The binder covered a surface of Immunity protein 8, from a polymorphic toxin system of Actinomycetes, where a proline-rich loop lay beside short helices and acidic side chains bordered hydrophobic ones.

Target sequence: MINGGRAALKSLDLDPDPSTLPGDPSEFALIARMIVGPPDSPGEESFDVTVCSPEWLAKTCREVGGIYNARHHVVVRVEDFDVRKLRAWLAARVNEVEADTWSEIGERLGRVGYWEFEDYRT

Starting nanobody: DVQLQASGGGSVQAGGSLRLSCVASQNINSFFFMGWYRQVPGSQRERVALITSGGASYAGSVEGRFTISRDNAKNSIYLQMNNLKPEDSAVYYCRAVDLGNYWGQGTQVTVSS

A model of the two together, with the target as the first chain:
């Protein structure tokens, strides 16, 4: 189905629930699952973003030998963690994607997500 | 609607101790985490300590001197501040986070040399 135009964020789900994260609260990472679709119809596509603290990223990088590919990561300081703010920020990134076909929109979202700070392969 | 009431601030001499309290209007198990921050006029708020049911973390400048704790039955967290220094003088704020982000009013701590 060709449904060009602008992508819209329909929902955002966090996994795991942040209330169940064990260990050091300054070292967190969770998956934010975005459901995306045309503005005027239900969303059908899912895009995952890792939302993590700088401390988590540093620890992860060290554990894997000093080089870590953080493609599709969004880094949030613990001081600034706010799910409503995160949702608004992600929605804006999704809304920046326009193309002639939905297939093109999907490809750009898969490469671009929260990416404006990152430009890496999956 | 979440309300946080911070208390326990005051004036002490360097080397002294204070204990801050923060009472939440709801069960604190519902939050992702809670914590204490402090702010000196003209500066950004800085993290002092964070706590979840699984653990705590501290800013380097206070580690070994400050202890954060929680009491689920009283819907409260505390900050025990020992060996206080003039550099610890600030307004201290309690914070709680779930899908929202909530702050208490703050309590003044003043440490005299």
């Amino acid at each position: 189905m060709i449904n060009g135009g602008r992508a819209a964020l329909k929902s955002l789900d966090l996994d795991p629930d942040p209330s169940t994260l064990p260990g050091d609260p300054s070292e967190f990472a969770l998956i934010a699952r975005m459901i995306v679709g045309p503005p005027d119809s239900p969303g059908e596509e899912s895009f995952d973003v890792t939302v993590c603290s700088p401390e988590w990223l540093a620890k992860t990088c060290r554990e894997v030998g000093g080089i870590y590919n953080a493609r599709h990561h969004v880094v949030v300081r613990v001081e600034d963690f706010d799910v409503r703010k995160l949702r608004a920020w992600l929605a804006a990134r999704v809304n920046e994607v326009e193309a002639d076909t939905w297939s093109e929109i999907g490809e750009r979202l898969g490469r671009v997500g929260y990416w404006e700070f990152e430009d890496y392969r999956t | 609607d979440v309300q946080l009431q911070a208390s326990g601030g005051g004036s002490v001499q360097a080397g002294g101790s204070l204990r801050l309290s923060c009472v939440a209007s709801q069960n604190i198990n519902s939050f992702f985490f809670m914590g204490w921050y402090r702010q000196v006029p003209g500066s950004q708020r800085e993290r002092v300590a964070l706590i979840t049911s699984g653990g705590a973390s501290y800013a380097g400048s206070v580690e070994g001197r400050f202890t954060i704790s929680r009491d689920n039955a009283k819907n409260s967290i505390y900050l025990q501040m020992n060996n206080l220094k003039p550099e610890d003088s600030a307004v201290y704020y309690c914070r709680a986070v779930d899908l929202g982000n909530y702050w208490g009013q703050g309590t003044q701590v003043t440490v005299s040399s």

Numbering runs sequentially along each chain, without an antibody scheme. All structures and binding outcomes here were computed, and none was measured. Each trial changed the nanobody and was compared with the reference, the best design up to that point.

## Trial 1: F32M + S57K

The binder's Phe32, in CDR1, rested against the target's Pro18, Ser19 and Phe81, while Ser57 in CDR2 hydrogen-bonded to the target's Asp24. All told, the variant was predicted to bind more weakly. It had no reliable pose, so new contacts could not be read. Flexible methionine may have replaced the flat ring poorly, or lysine may have been too long.

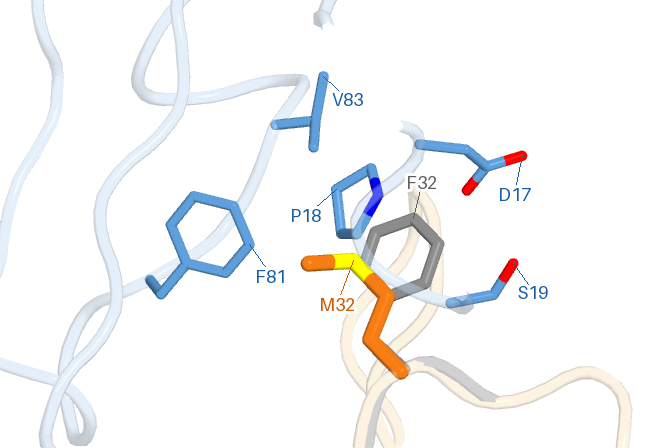
F32M near the target's Pro18, Ser19 and Phe81, overlaid on the reference pose, with the old side chain gray, the new one orange and target residues blue. In every panel, a dashed line is a polar contact in that particular model; only those that persist from model to model count as bonds in the text.

## Trial 2: G55V + S57L + G100A

Besides Ser57, this trial changed Gly55 in CDR2, which grazed the target's Gly23 and Pro25, and Gly100 in CDR3, which brushed its Arg84. The computed result was a loss relative to the reference, with placement uncertain. Leucine could not make serine's hydrogen bond, and replacing glycines may have strained the loops.

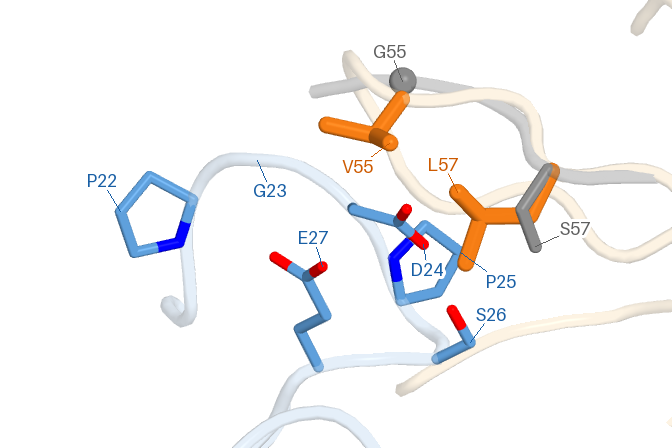
S57L and G55V near the target's Gly23, Asp24 and Pro25, overlaid on the reference pose.

## Trial 3: V97W

Val97 in CDR3 lay against the target's Phe81. The bottom line was poorer predicted binding. No dependable complex emerged, but this change stood alone, suggesting that the space beside Phe81 suited a compact side chain better than a bulky indole.

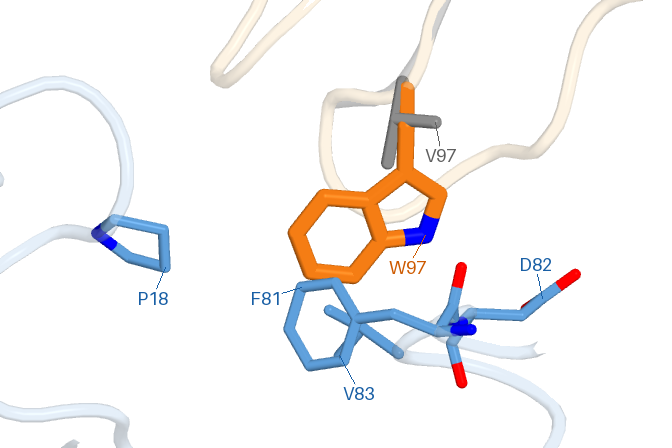
V97W near the target's Phe81 and Val83, overlaid on the reference pose.

## Trial 4: S57T + D98R + L99F

Ser57 bonded to the target's Asp24, while in CDR3 Asp98 skimmed the target's Val83 and Leu99 packed against it. The variant was expected to come out behind the reference. Its pose was unresolved. Threonine kept a hydroxyl, but its branching, the charge reversal or the new ring could each have interfered.

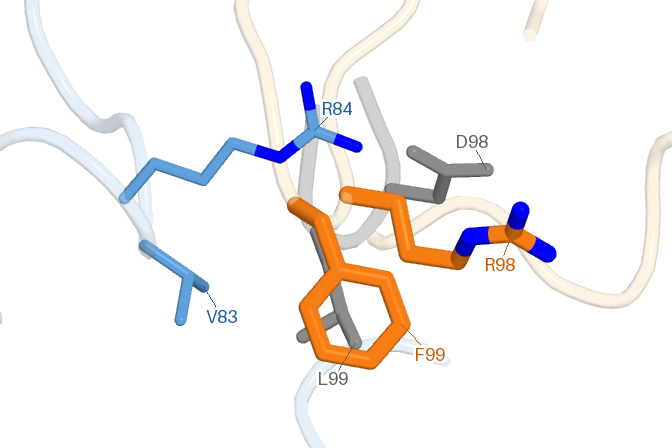
L99F and D98R near the target's Val83 and Arg84.

## Trial 5: L50G + I51V

In CDR2, Leu50 covered the target's Pro25 and Ser26, and Ile51 only grazed Pro25. Overall, modelled binding was weaker, and the binder could not be placed with confidence. Removing leucine's side chain plausibly left a gap over the proline, though I51V was not tested separately.

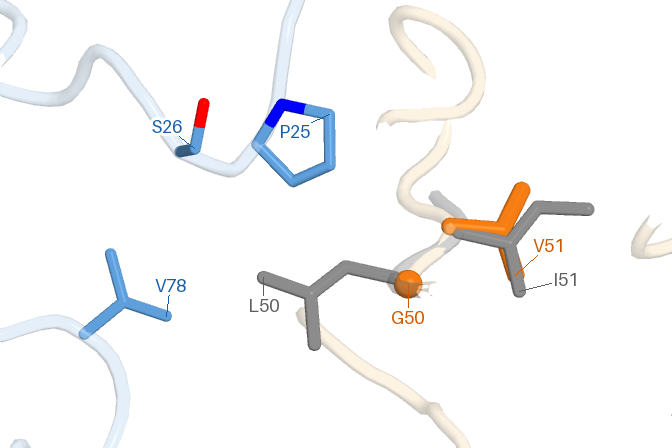
L50G and I51V near the target's Pro25, Ser26 and Val78, overlaid on the reference pose.

## Trial 6: S57I + N101G

Ser57 bonded to the target's Asp24, and Asn101 in CDR3 leaned on its Asp82. The prediction was a loss against the reference, without a trustworthy pose. Both changes removed polar groups beside carboxylates. Every Ser57 replacement so far had fared poorly, suggesting a preference for a small hydroxyl side chain, but each had come with other changes.

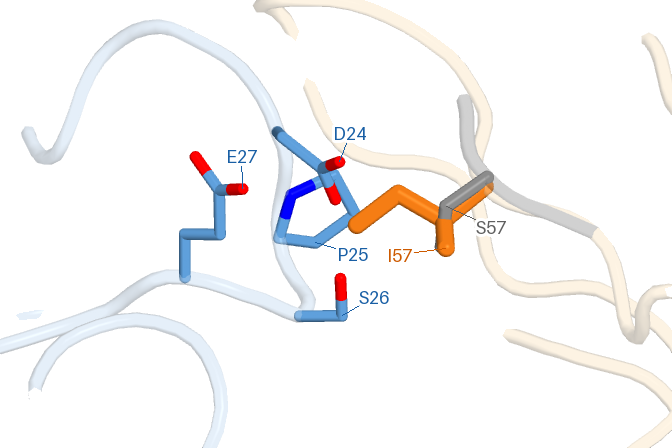
S57I near the target's Asp24 and Ser26, overlaid on the reference pose.

## Trial 7: F32T + A56P

Phe32 sat against the target's Pro18, Ser19 and Phe81, and Ala56 in CDR2 lightly touched its Pro25. The verdict was poorer predicted binding, with no settled pose. Threonine may have covered too little of the hydrophobic patch, or proline may have distorted CDR2.

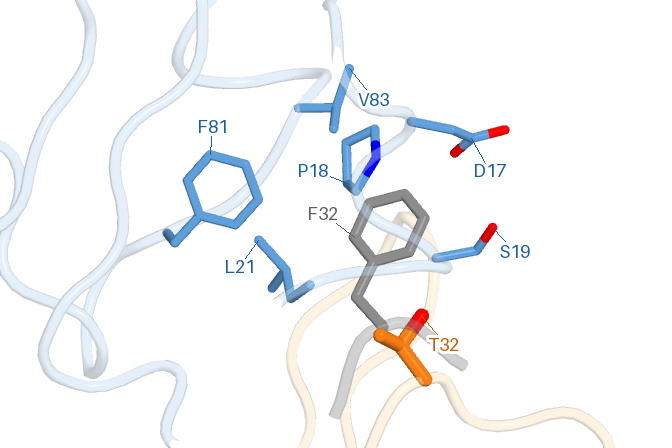
F32T near the target's Pro18, Ser19 and Phe81.

## Trial 8: F32Q + G100I

Phe32 occupied that same patch, and Gly100 lay at the edge of the target's Arg84. This variant was expected to trail the reference. Its placement was doubtful. Like methionine and threonine, glutamine lacked a ring to lay against proline and phenylalanine, although no trial isolated position 32.

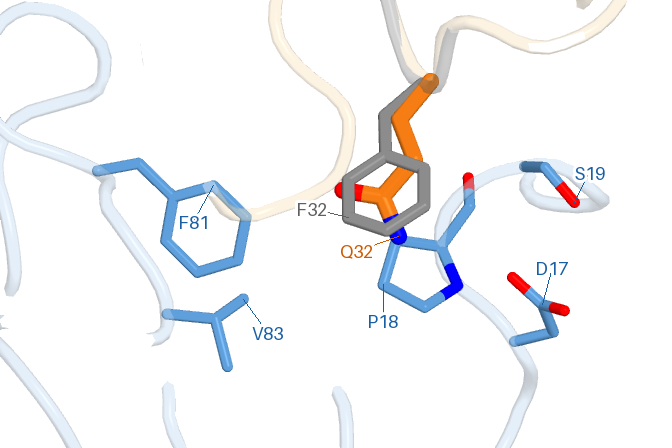
F32Q near the target's Pro18, Ser19 and Phe81, overlaid on the reference pose.

## Trial 9: R95F

Arg95 in CDR3 hydrogen-bonded to the target backbone at Val78, Glu79 and Phe81 and packed on Glu79. All told, the variant was predicted to bind more strongly, and it became the reference.

Phe95 gave up those bonds and rested on Val78 and Glu79. Elsewhere, the binder's Phe33 reached the target's Phe28, and in the framework Tyr37 gained a hydrogen bond to Glu79 and Arg47 packed on Val78. Burying a charge is costly even beside an acidic surface, so a neutral ring probably let the interface settle more closely.

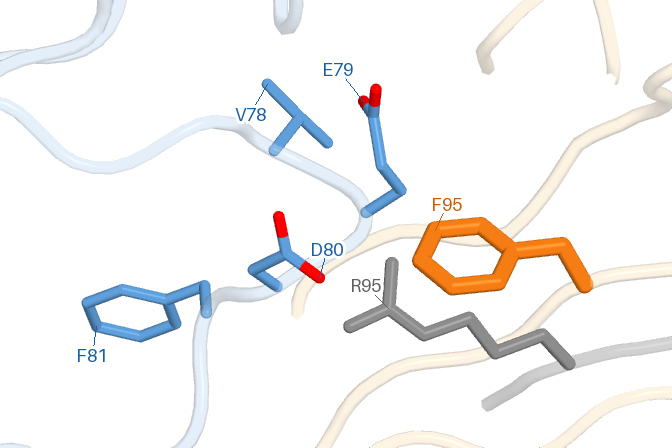
R95F near the target's Val78, Glu79 and Phe81.

## Trial 10: F31L + V97T

Phe31 in CDR1 had no consistent target contact, and Val97 packed on the target's Phe81. The computed result was a gain over the reference, and both changes were kept.

Leu31 grazed the target's Ser19, and Thr97, similar to valine in shape, stayed on Phe81. The binder's Phe33 also reached Phe81, while Ser53 and the Gly54 backbone bonded to the target backbone at Ser19 and Gly23, respectively. Better seating of the loops may explain the gain, but neither change could be credited alone.

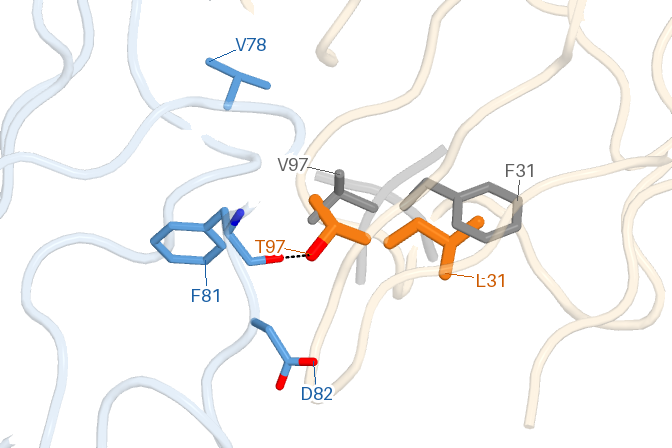
V97T and F31L, with the target's Val78, Phe81 and Asp82.

## Trial 11: L99Y + N101S

Leu99 packed on the target's Val83 and paired its backbone with those of Val83 and Arg84. Asn101 now only brushed the target from Glu79 to Asp82. The bottom line was improved predicted binding, and this pair was carried forward.

Tyr99 kept the Val83 packing and the Arg84 backbone pairing, adding another bond from its backbone to Arg84. Ser101 bonded to Asp82 through both hydroxyl and backbone, and the binder's Phe32 gained packing on Ser19. A short donor seemed well matched to the carboxylate, though tyrosine may also have contributed.

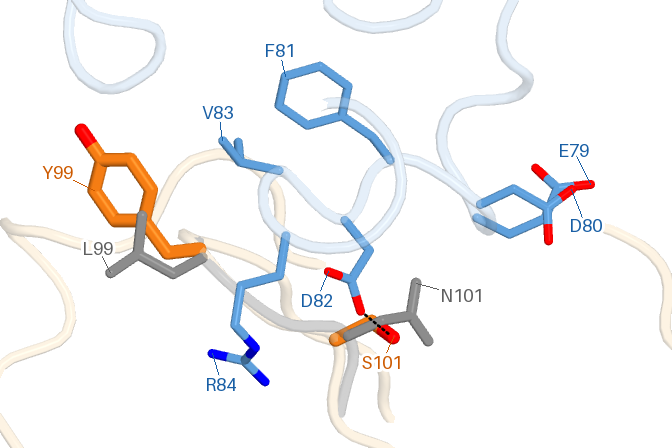
L99Y and N101S near the target's Asp82, Val83 and Arg84.

## Trial 12: F33G

Phe33 in CDR1 nestled among the target's Pro25, Phe28, Val78 and Phe81. The variant was expected to fall far behind the reference, and no credible pose remained. This lone change probably emptied a hydrophobic pocket joining the two sides of the site.

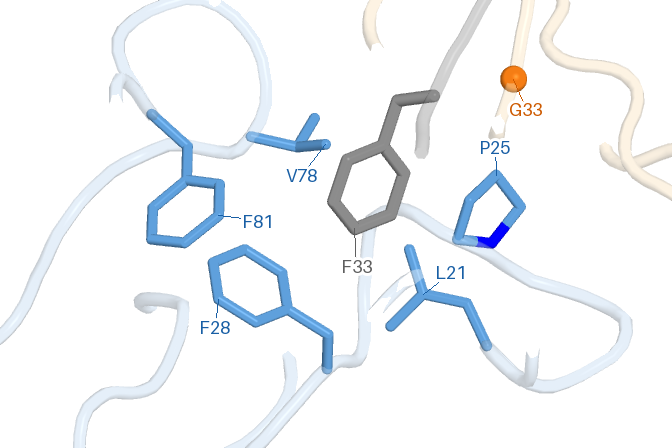
F33G near the target's Pro25, Phe28, Val78 and Phe81.

## Trial 13: S101D

Ser101 packed on and hydrogen-bonded to the target's Asp82. On balance, modelled binding was much weaker. Asp101 kept the backbone bond and packing, but replaced the hydroxyl bond with a negative charge close to Asp82. Repulsion between the carboxylates was the likely cause.

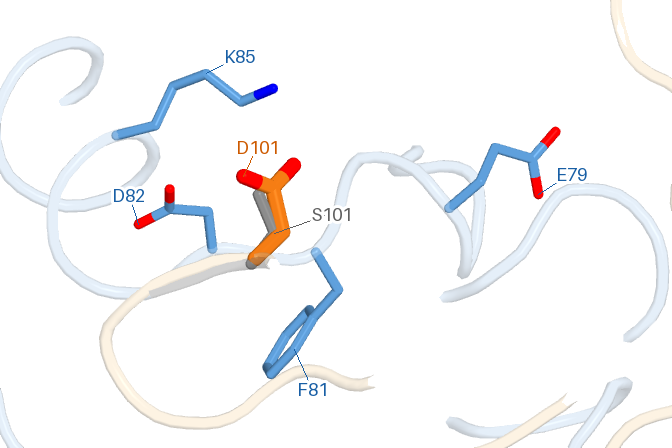
S101D near the target's Asp82 and Lys85.

## Trial 14: T52S + F95R

Thr52 in CDR2 lay on the target's Pro25, and Phe95 on its Val78 and Glu79. The prediction was a large loss relative to the reference. The binder adopted a different pose, with Ser52 against the target's Asp15. Arg95 packed on the target's Glu116 and bonded to its backbone, near the like charge of the target's Arg33. Either change might have unsettled the original arrangement.

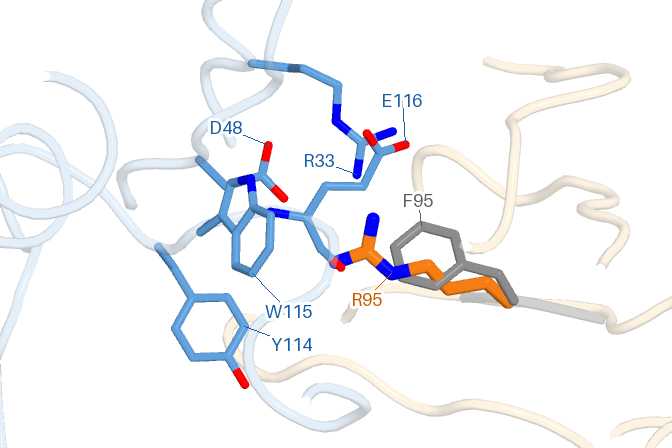
F95R near the target's Arg33 and Glu116, with the earlier binder overlaid on the variant's pose.

## Trial 15: F95R

Here Phe95, the ring on the target's Val78 and Glu79, was changed alone. The verdict was far poorer predicted binding. The pose shifted again, putting Arg95 by the target's Glu116 and Arg33. Restoring arginine was thus sufficient for a large loss without T52S, supporting a preference for a neutral, hydrophobic residue here.

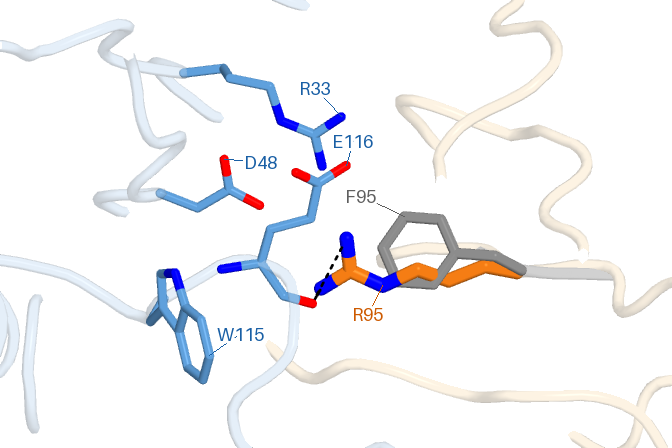
F95R near the target's Arg33, Asp48 and Glu116, with the earlier binder overlaid on the variant's pose.

## Trial 16: F33W + T52S + D98G

Phe33 filled the target's hydrophobic pocket, Thr52 touched its Pro25, and Asp98 skimmed its Phe81 and Val83. The variant was expected to come out ahead, and it became the reference.

Trp33 met the same pocket residues, and Ser52 stayed on Pro25. Gly98 and Gly55 gained backbone pairings with the target's Val83 and Gly23, respectively. In exchange, Ser57 lost packing on Pro25, Phe95 lost Val78, and Tyr99 lost its additional bond to Arg84. The larger ring may have filled the pocket better while glycine let CDR3 approach, but their contributions were not separated.

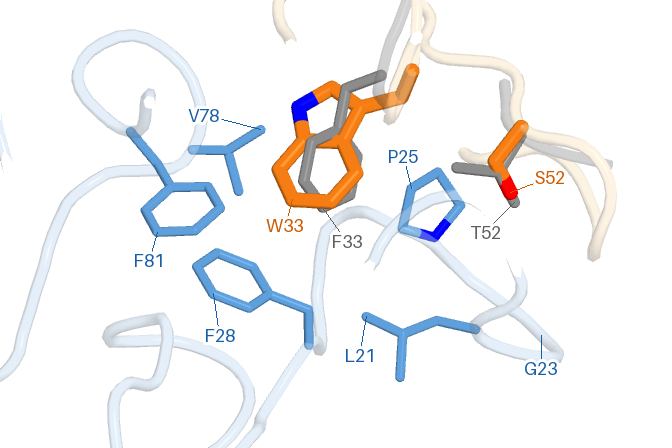
F33W and T52S near the target's Pro25, Phe28, Val78 and Phe81.

## Trial 17: S53K + G54S + F95R

Ser53 and Gly54 bonded to the target backbone at Ser19 and Gly23, and Phe95 rested on its Glu79. Altogether, the variant was predicted to bind far more weakly, with no convincing pose. Arginine at 95 had already been costly alone, so the effect of enlarging the CDR2 residues remained unclear.

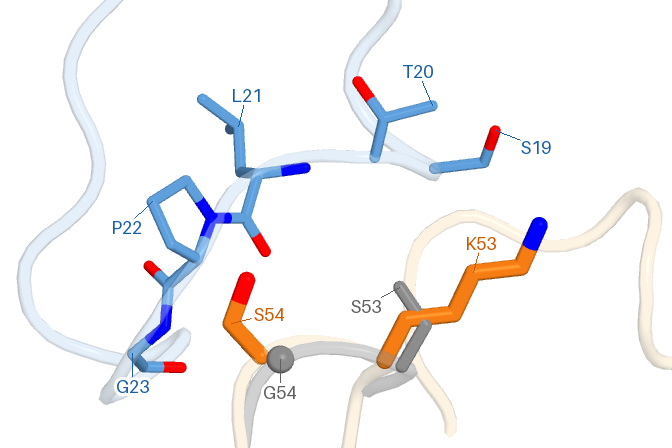
G54S and S53K near the target's Ser19 and Gly23, overlaid on the reference pose.

## Trial 18: G55P + F95Y + Y99W

Gly55 paired with the target's Gly23 backbone, Phe95 lay on its Glu79, and Tyr99 held its Val83 and Arg84. The computed result was a large loss against the reference.

In a different pose, Pro55 had no steady contact and Tyr95 only grazed the target's Trp56 and Thr60. Trp99 bonded to the target's Thr20 and packed broadly, including on Pro18, Leu21, Phe28 and Phe81. Proline lacks a backbone NH and may have disrupted CDR2, or the enlarged aromatics may have favored another arrangement.

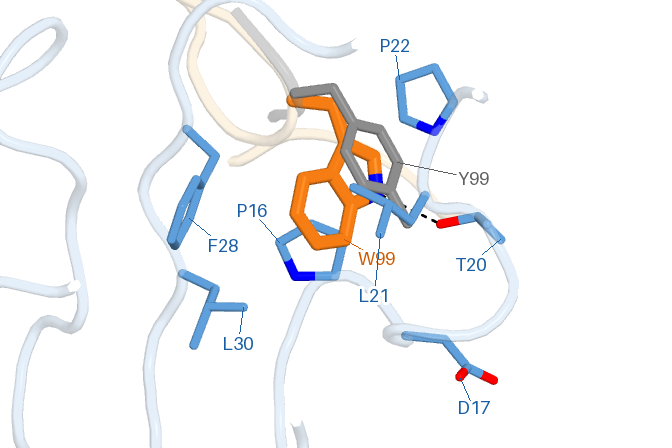
Y99W near the target's Thr20, Leu21 and Phe28, with the earlier binder overlaid on the variant's pose.

## What the target wanted

The best design came from trial 16 and carried F31L + F33W + T52S + R95F + V97T + D98G + L99Y + N101S. It had a confidently modelled interface and far better predicted binding than the start.

Final nanobody: DVQLQASGGGSVQAGGSLRLSCVASQNINSLFWMGWYRQVPGSQRERVALISSGGASYAGSVEGRFTISRDNAKNSIYLQMNNLKPEDSAVYYCFATGYGSYWGQGTQVTVSS

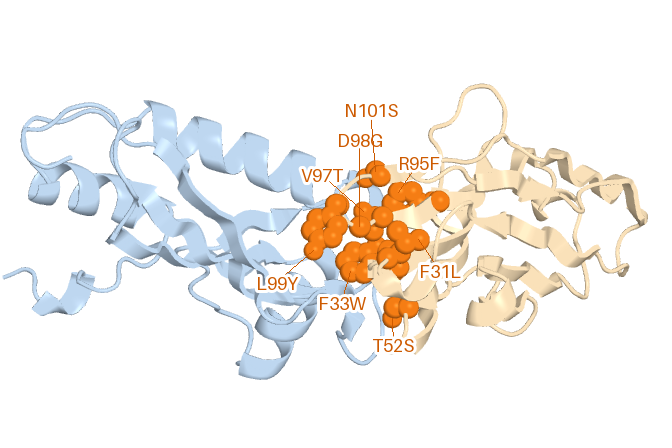
The final complex, with the target pale blue, the binder pale orange and side chains that differ from the start as orange spheres.

The predictions favored a hydrophobic center: a large aromatic at binder position 33 among the target's Pro25, Phe28, Val78 and Phe81, and phenylalanine at 95 against Glu79. Less directly, they supported keeping Phe32 over the target's Pro18 and Leu50 over its Pro25.

Around that center, they favored small residues able to hydrogen-bond. The binder's Ser53, Gly54, Gly55 and Ser57 followed the target loop from Ser19 to Ser26. Its Thr97, Gly98 and Tyr99 bonded to the target backbone at Phe81, Val83 and Arg84, and Ser101 met Asp82. In the framework, Tyr37 bonded to the target's Glu79, and Arg47 formed salt bridges with Glu55 and Glu79, although neither binder position was varied.

The clearest things to avoid, according to the predictions, were glycine at 33, arginine at 95, tryptophan at 97 and a negative charge at 101 facing the target's Asp82.